Student: The target is a YciI family protein from Alphaproteobacteria, with the sequence: MFIILLKFADKAKAPSLMAGHNTWLQRGFEEGLLLLAGTVKPAAGGALIAHGATREAIEAFVAHDPFVAEGVVTAEILDITPARTDTRLAFLKD

The starting nanobody, numbered sequentially along its chain, is: QVQLQESGGGLVQAGGSLRLSCAASGSISSLGIIGWYRQAPGKQREFVAISYGGTTGYAGSVKGRFTISRDNAKNTVYLQMNSLEPEDTAVYYCNVYRKGRHYWGQGTQVTVSA

Here is the predicted structure of the unmutated complex.
Amino acid sequence: MFIILLKFADKAKAPSLMAGHNTWLQRGFEEGLLLLAGTVKPAAGGALIAHGATREAIEAFVAHDPFVAEGVVTAEILDITPARTDTRLAFLKD
Amino acid sequence: QVQLQESGGGLVQAGGSLRLSCAASGSISSLGIIGWYRQAPGKQREFVAISYGGTTGYAGSVKGRFTISRDNAKNTVYLQMNSLEPEDTAVYYCNVYRKGRHYWGQGTQVTVSA
């Protein structure tokens, strides 16, 4: 599984790119790449959870985010091997 | 259900070129995240190239020599392989990631002789 941290670099560009960013997020859920997207408090950016795709597929997906492409955020991709989960998330060990 | 069929493999001398094709069939309405992977004898499958939208990526060992492309009208993906080296000898696999699933072809053999 992957945790993806989208850290603000040039927040001033965000409003003009927000629609494209939201379309990109929606596609990530529709294609089954994403399990979660959320805001990191306080105002630090966003976080995503992905499961099932290869690292290279996740890297290609993340690079296609208008926020990443235009430097609104930088992305950090954490590759995690799930060791323990709640029963509701046991599929993450698959 | 997506079915993938690779073609274009064969025997080539070092320095030569090959073009691999991957035809997608079945119920796919568009190609998702598309990649090429390869497996040499006794080695694990390794990443070669990936394409998603207008974004492409390559393994360092093939960057500048290999080019991934797609023809959306034909639902086909290509791998142009130039300046082939004996170390490129492997079975090459097409991969599509779509709606939470990886789809793999059967593979095509590429053999590069010195």

Tutor: All the structures and binding effects here come from computer predictions, not laboratory tests.

Student: Is Y52I, in the binder's CDR2, good or bad for binding?

Tutor: Bad, by prediction. The binder's Y52 rests against the target's helical residues R27, A60, F61 and H64, and with isoleucine the nanobody cannot be placed with confidence. A short, branched side chain probably cannot cover that surface as a broad ring does. The starting design remains the current lead.

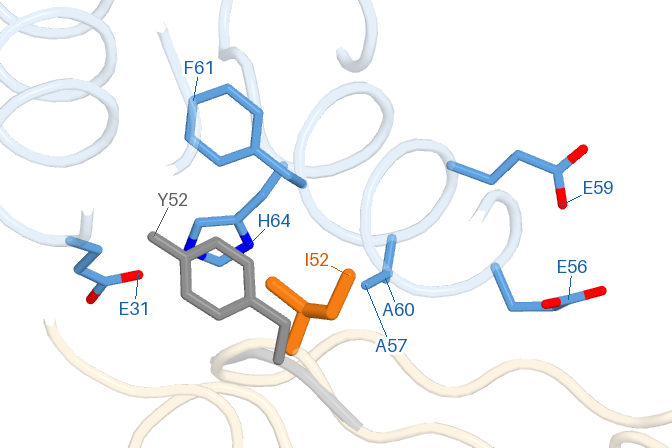
Y52I overlaid on the earlier pose near target A60, F61 and H64, with the old side chain gray, the new one orange and target residues blue. Dashes in these pictures mark polar contacts in a single prediction; the text goes by what most predictions agree on, which may be fewer bonds.

Student: Does the I50N variant, also in CDR2, bind more tightly than the current lead?

Tutor: No, it is expected to bind less tightly. The binder's I50 lies against target E56 and A57, while the variant has no reliable binding mode. Asparagine's amide is costly to pull out of water and may find no partner there to repay that cost. I50 stays.

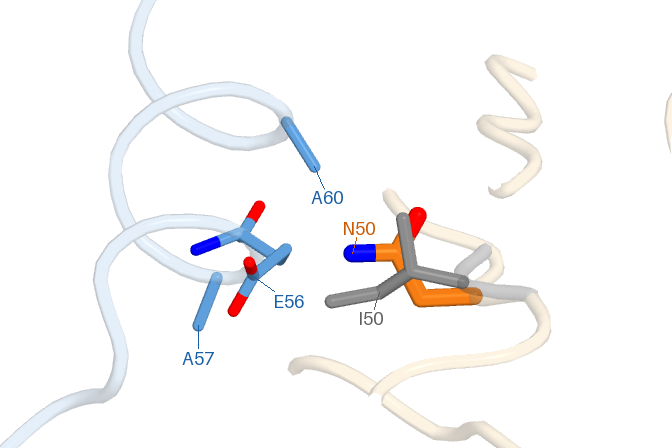
I50N overlaid on the earlier pose, beside target E56, A57 and A60.

Student: Were the binder to carry I33L in CDR1 and H102S in CDR3, how would it fare?

Tutor: Likely better than the current lead, the predictions say, so both changes carry forward. The binder's new L33 touches the target's L33 and A57, as isoleucine did. Binder S102 gives up histidine's packing against target A53, but keeps a hydrogen bond to the backbone of target G52 and adds a backbone-to-backbone bond there. The framework's Y37 and W104 now press against target T54, while binder I50 loses target E56. The smaller serine may let the chains draw closer, but neither change can be credited alone.

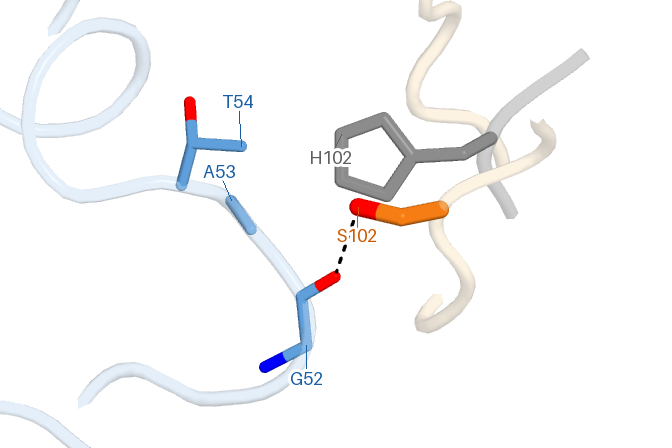
H102S beside target G52, A53 and T54.

Student: Is I50F, together with Y97I in CDR3, likely to strengthen binding?

Tutor: No, the pair is predicted to weaken it greatly and is dropped. In the current lead, I50 sits against target A57 and A60. Binder Y97 covers target L33, G52 and A53 and hydrogen-bonds to the backbone of target G32, L33 and H51. The variant finds no convincing placement. Phenylalanine might crowd one site while isoleucine underfills the other, though their effects cannot be separated.

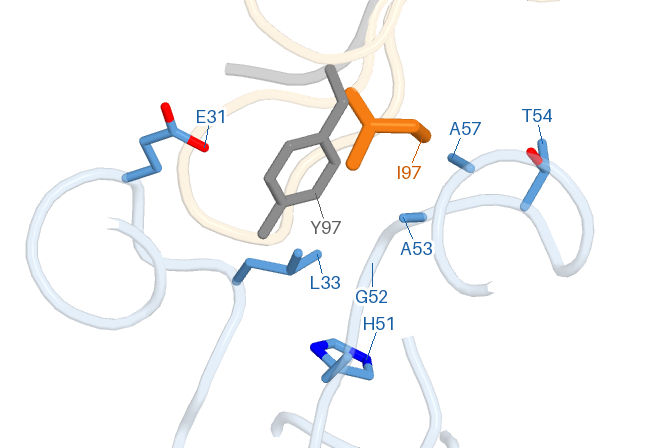
Y97I overlaid on the earlier pose, near target L33, H51, G52 and A53.

Student: Good or bad for binding: Y52I with S102A?

Tutor: Very bad in the prediction, so neither is kept. The variant cannot be positioned reliably. It removes the ring that meets target A60, F61 and H64, along with the serine hydroxyl beside target G52. Y52I is already unfavorable in the starting design, but that different background leaves alanine's share uncertain.

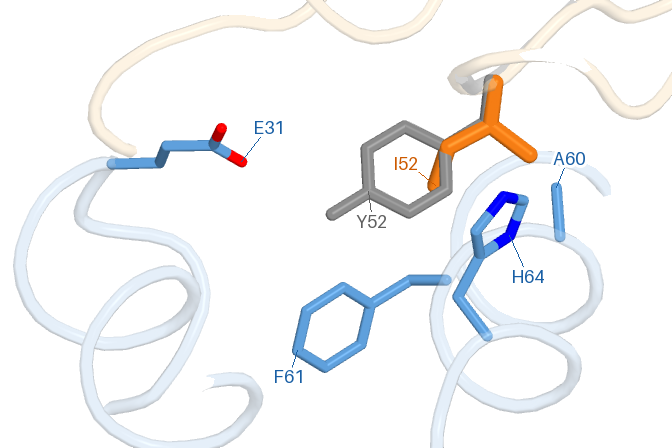
Y52I overlaid on the earlier pose, with target E31, A60, F61 and H64.

Student: Does the Y52K variant bind more tightly than the current lead?

Tutor: No, its computed binding is far weaker, and Y52 stays. Tyrosine lies against target A60, F61 and H64, with its backbone hydrogen-bonded to that histidine, whereas lysine yields no trustworthy complex. A flexible, charged chain is presumably a poor match for this largely nonpolar patch.

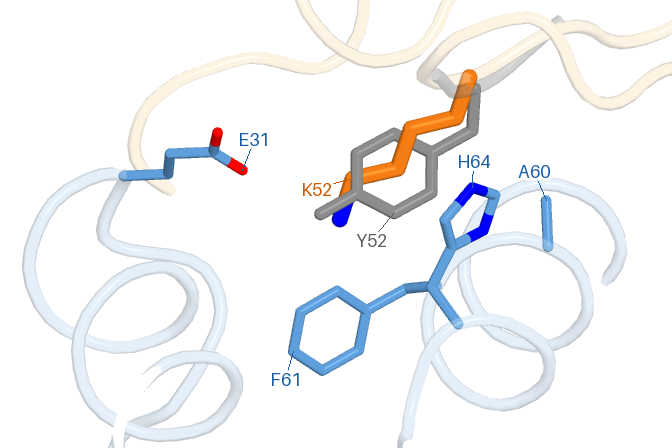
Y52K overlaid on the earlier pose, with target E31, A60, F61 and H64.

Student: How would the binder fare with Y97F?

Tutor: Better, by prediction, and this becomes the current lead. Removing the hydroxyl loses the hydrogen bonds to the backbone of target G32, L33 and H51, but the ring still covers target L33, G52 and A53 and now rests on G32 too. A buried hydroxyl must give up its bonds to water, so those hydrogen bonds may not have been paying their way.

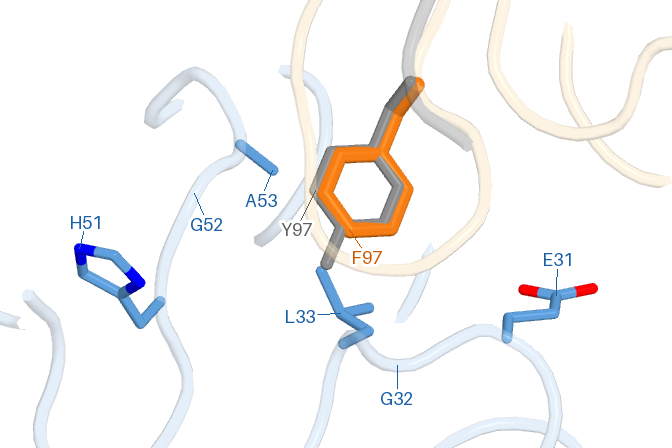
Y97F among target G32, L33, H51, G52 and A53.

Student: Is F97L likely to strengthen binding?

Tutor: No, it is predicted to weaken it sharply. Leucine reaches only target L33, leaving G32, G52 and A53 behind. Elsewhere, binder Y37 loses a hydrogen bond to target E56, and target H64 loses its bond to the binder's Y52 backbone and its packing with binder T55. Being hydrophobic seems insufficient here, as these target loops appear to need a flat ring. F97 is retained.

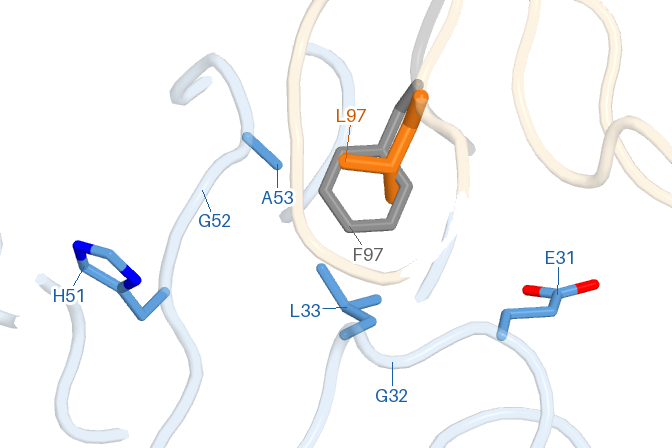
F97L among target G32, L33, G52 and A53.

Student: Is N95Y, at the start of CDR3, good or bad for binding?

Tutor: Good, as modelled, and it joins the current lead. The binder's N95 only grazes target T54. Tyrosine lies against target T54 and A57 and hydrogen-bonds to the T54 backbone, so its longer reach probably fills unused space. Binder I50 also regains target E56 and binder T55 meets target A63, although the hydrogen bonds made by the backbones of binder Y52 and S102 are lost.

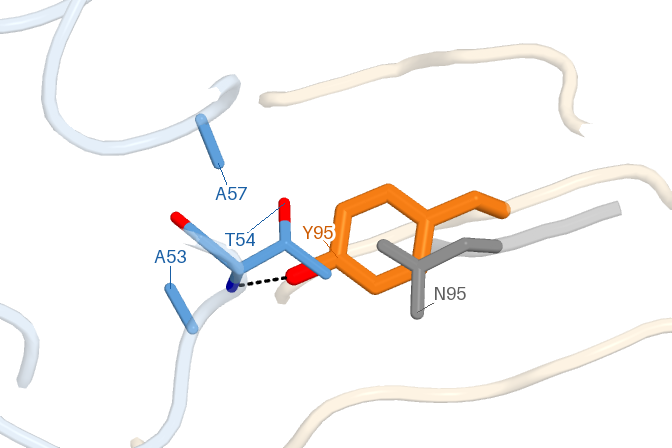
N95Y beside target A53, T54 and A57.

Student: Does the Y52L variant bind more tightly than the current lead?

Tutor: No, less tightly in the prediction, so it is set aside. Leucine touches target A60, F61 and H64 just as tyrosine does, so its partners alone do not explain the drop. However, binder I50 loses target E56 and binder T55 loses target A63. Taken with isoleucine and lysine, this suggests that the ring's shape helps seat the whole of CDR2.

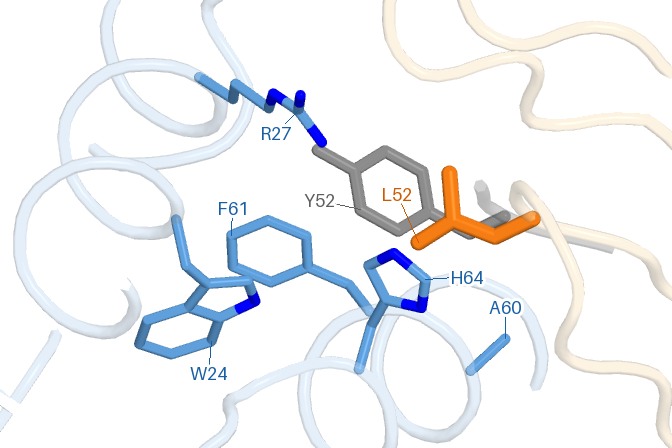
Y52L near target W24, R27, A60, F61 and H64.

Student: Were the binder to carry G53F in CDR2 and K99R in CDR3, how would it fare?

Tutor: It is predicted to be on par with the current lead, which stays. Binder G53 only brushes target H64, while F53 leans on target R27, and binder Y52 gains packing and a hydrogen bond with target E31. Binder R99 keeps lysine's backbone-to-backbone bond with target E31, an interaction that needs no particular side chain.

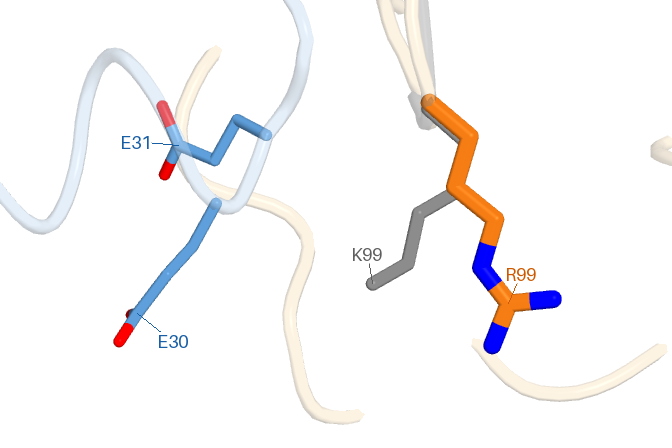
K99R beside target E30 and E31.

Student: Is G53F alone likely to strengthen binding?

Tutor: No, its computed effect is about neutral, and it is not adopted. The ring now rests against target H64, and binder Y52 again hydrogen-bonds to target E31. The added contacts bring no evident benefit, perhaps because losing glycine's backbone freedom offsets them.

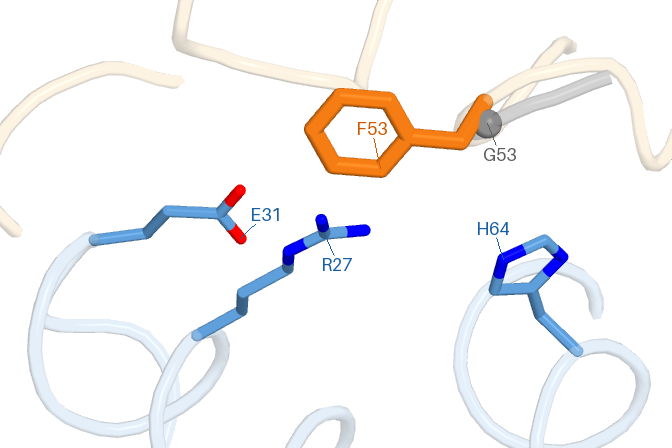
G53F near target R27, E31 and H64.

Student: Good or bad for binding: G53F with G57S, both in CDR2?

Tutor: Neither, by prediction, so the current lead stands. Binder F53 spans target R27 and H64, and binder Y52 again engages target E31. The binder's position 57 makes no lasting contact with the target as either glycine or serine, which may be why it adds nothing.

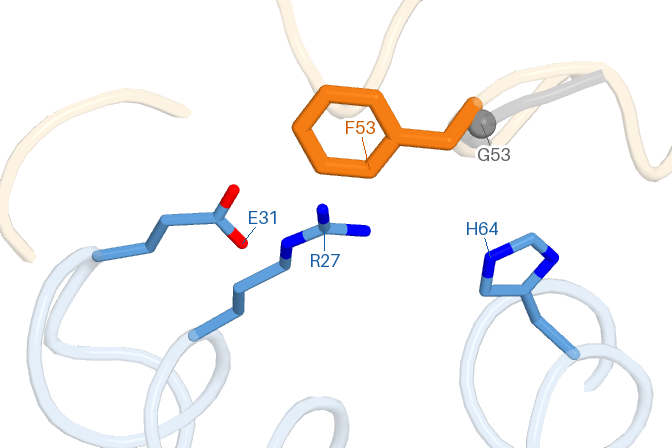
G53F with target R27, E31 and H64 around it.

Student: Does the variant with G53F and its neighbor G54D bind more tightly than the current lead?

Tutor: No, it is expected to bind about as tightly, and both glycines stay. Binder F53 meets target R27 and H64, and binder D54 hydrogen-bonds to that histidine, where glycine has no stable contact. If this spot is exposed, the new bond may merely replace one with water.

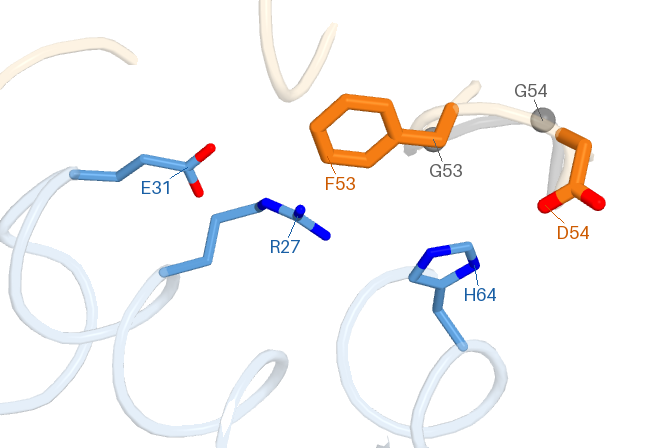
G53F and G54D near target R27, E31 and H64.

Student: How would the binder fare with L31F in CDR1?

Tutor: About level with the current lead in predicted binding, so it is not carried forward. Binder L31 has no consistent contact, while phenylalanine reaches target R27. As at binder position 53, a ring against this flexible arginine seems to be worth little.

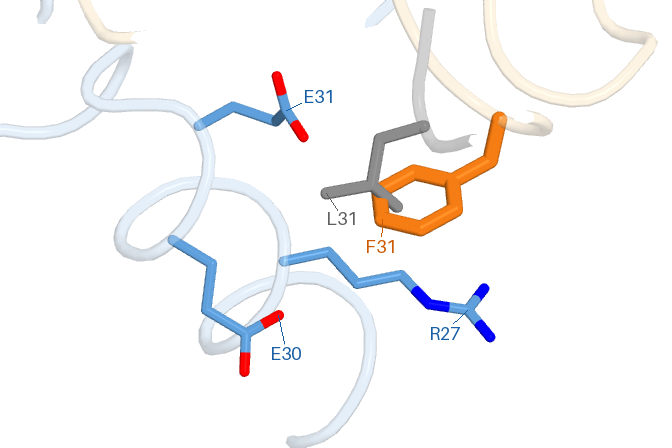
L31F near target R27, E30 and E31.

Student: Is Y95S likely to strengthen binding?

Tutor: No, it is predicted to weaken it greatly, and Y95 stays. Serine no longer holds onto the target, giving up the packing against target T54 and A57 and the bond to the T54 backbone. Binder Y37 loses its hydrogen bond to target E56, binder I50 its packing there, and binder T55 its contact with target A63. Like asparagine, serine is probably too short to bridge the gap.

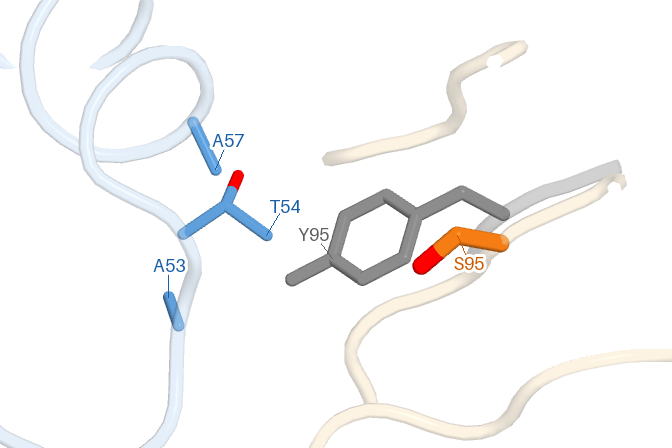
Y95S beside target A53, T54 and A57.

Student: Which design comes out best overall?

Tutor: The one carrying I33L, N95Y, Y97F and H102S. It is predicted to bind far better than the start, with a confidently modelled interface. Its sequence is: QVQLQESGGGLVQAGGSLRLSCAASGSISSLGLIGWYRQAPGKQREFVAISYGGTTGYAGSVKGRFTISRDNAKNTVYLQMNSLEPEDTAVYYCYVFRKGRSYWGQGTQVTVSA

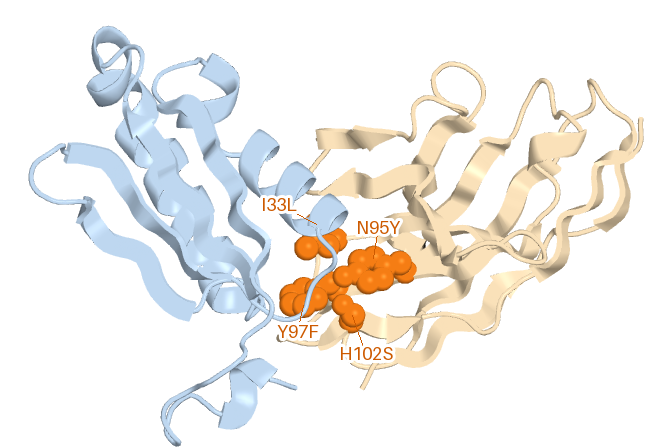
The whole final complex, with the target pale blue, the binder pale orange and the side chains changed by I33L, N95Y, Y97F and H102S as orange spheres.

Student: So what does this target want from a binder?

Tutor: The predictions favor aromatic rings at binder positions 52, 95 and 97. Y52 covers the target's helical patch of A60, F61 and H64, Y95 reaches target T54 and A57, and F97, better without a hydroxyl, lies across the target loops at G32, L33, G52 and A53.

Around these, they favor hydrophobic isoleucine at binder position 50, and leucine at 33 paired with a small serine at 102. The binder's Y37, F47 and W104 add support around target T54 and E56, its T55 meets target A63 and H64, and the backbones of its K99 and G100 bond to target E31.

They argue against trading the key rings for aliphatic, charged or small side chains, and against asparagine at binder position 50. Extra contacts toward target R27 and H64 from binder positions 31, 53 and 54 bring no clear predicted gain, so a good fit at the key positions appears to matter more than simply touching more of the target.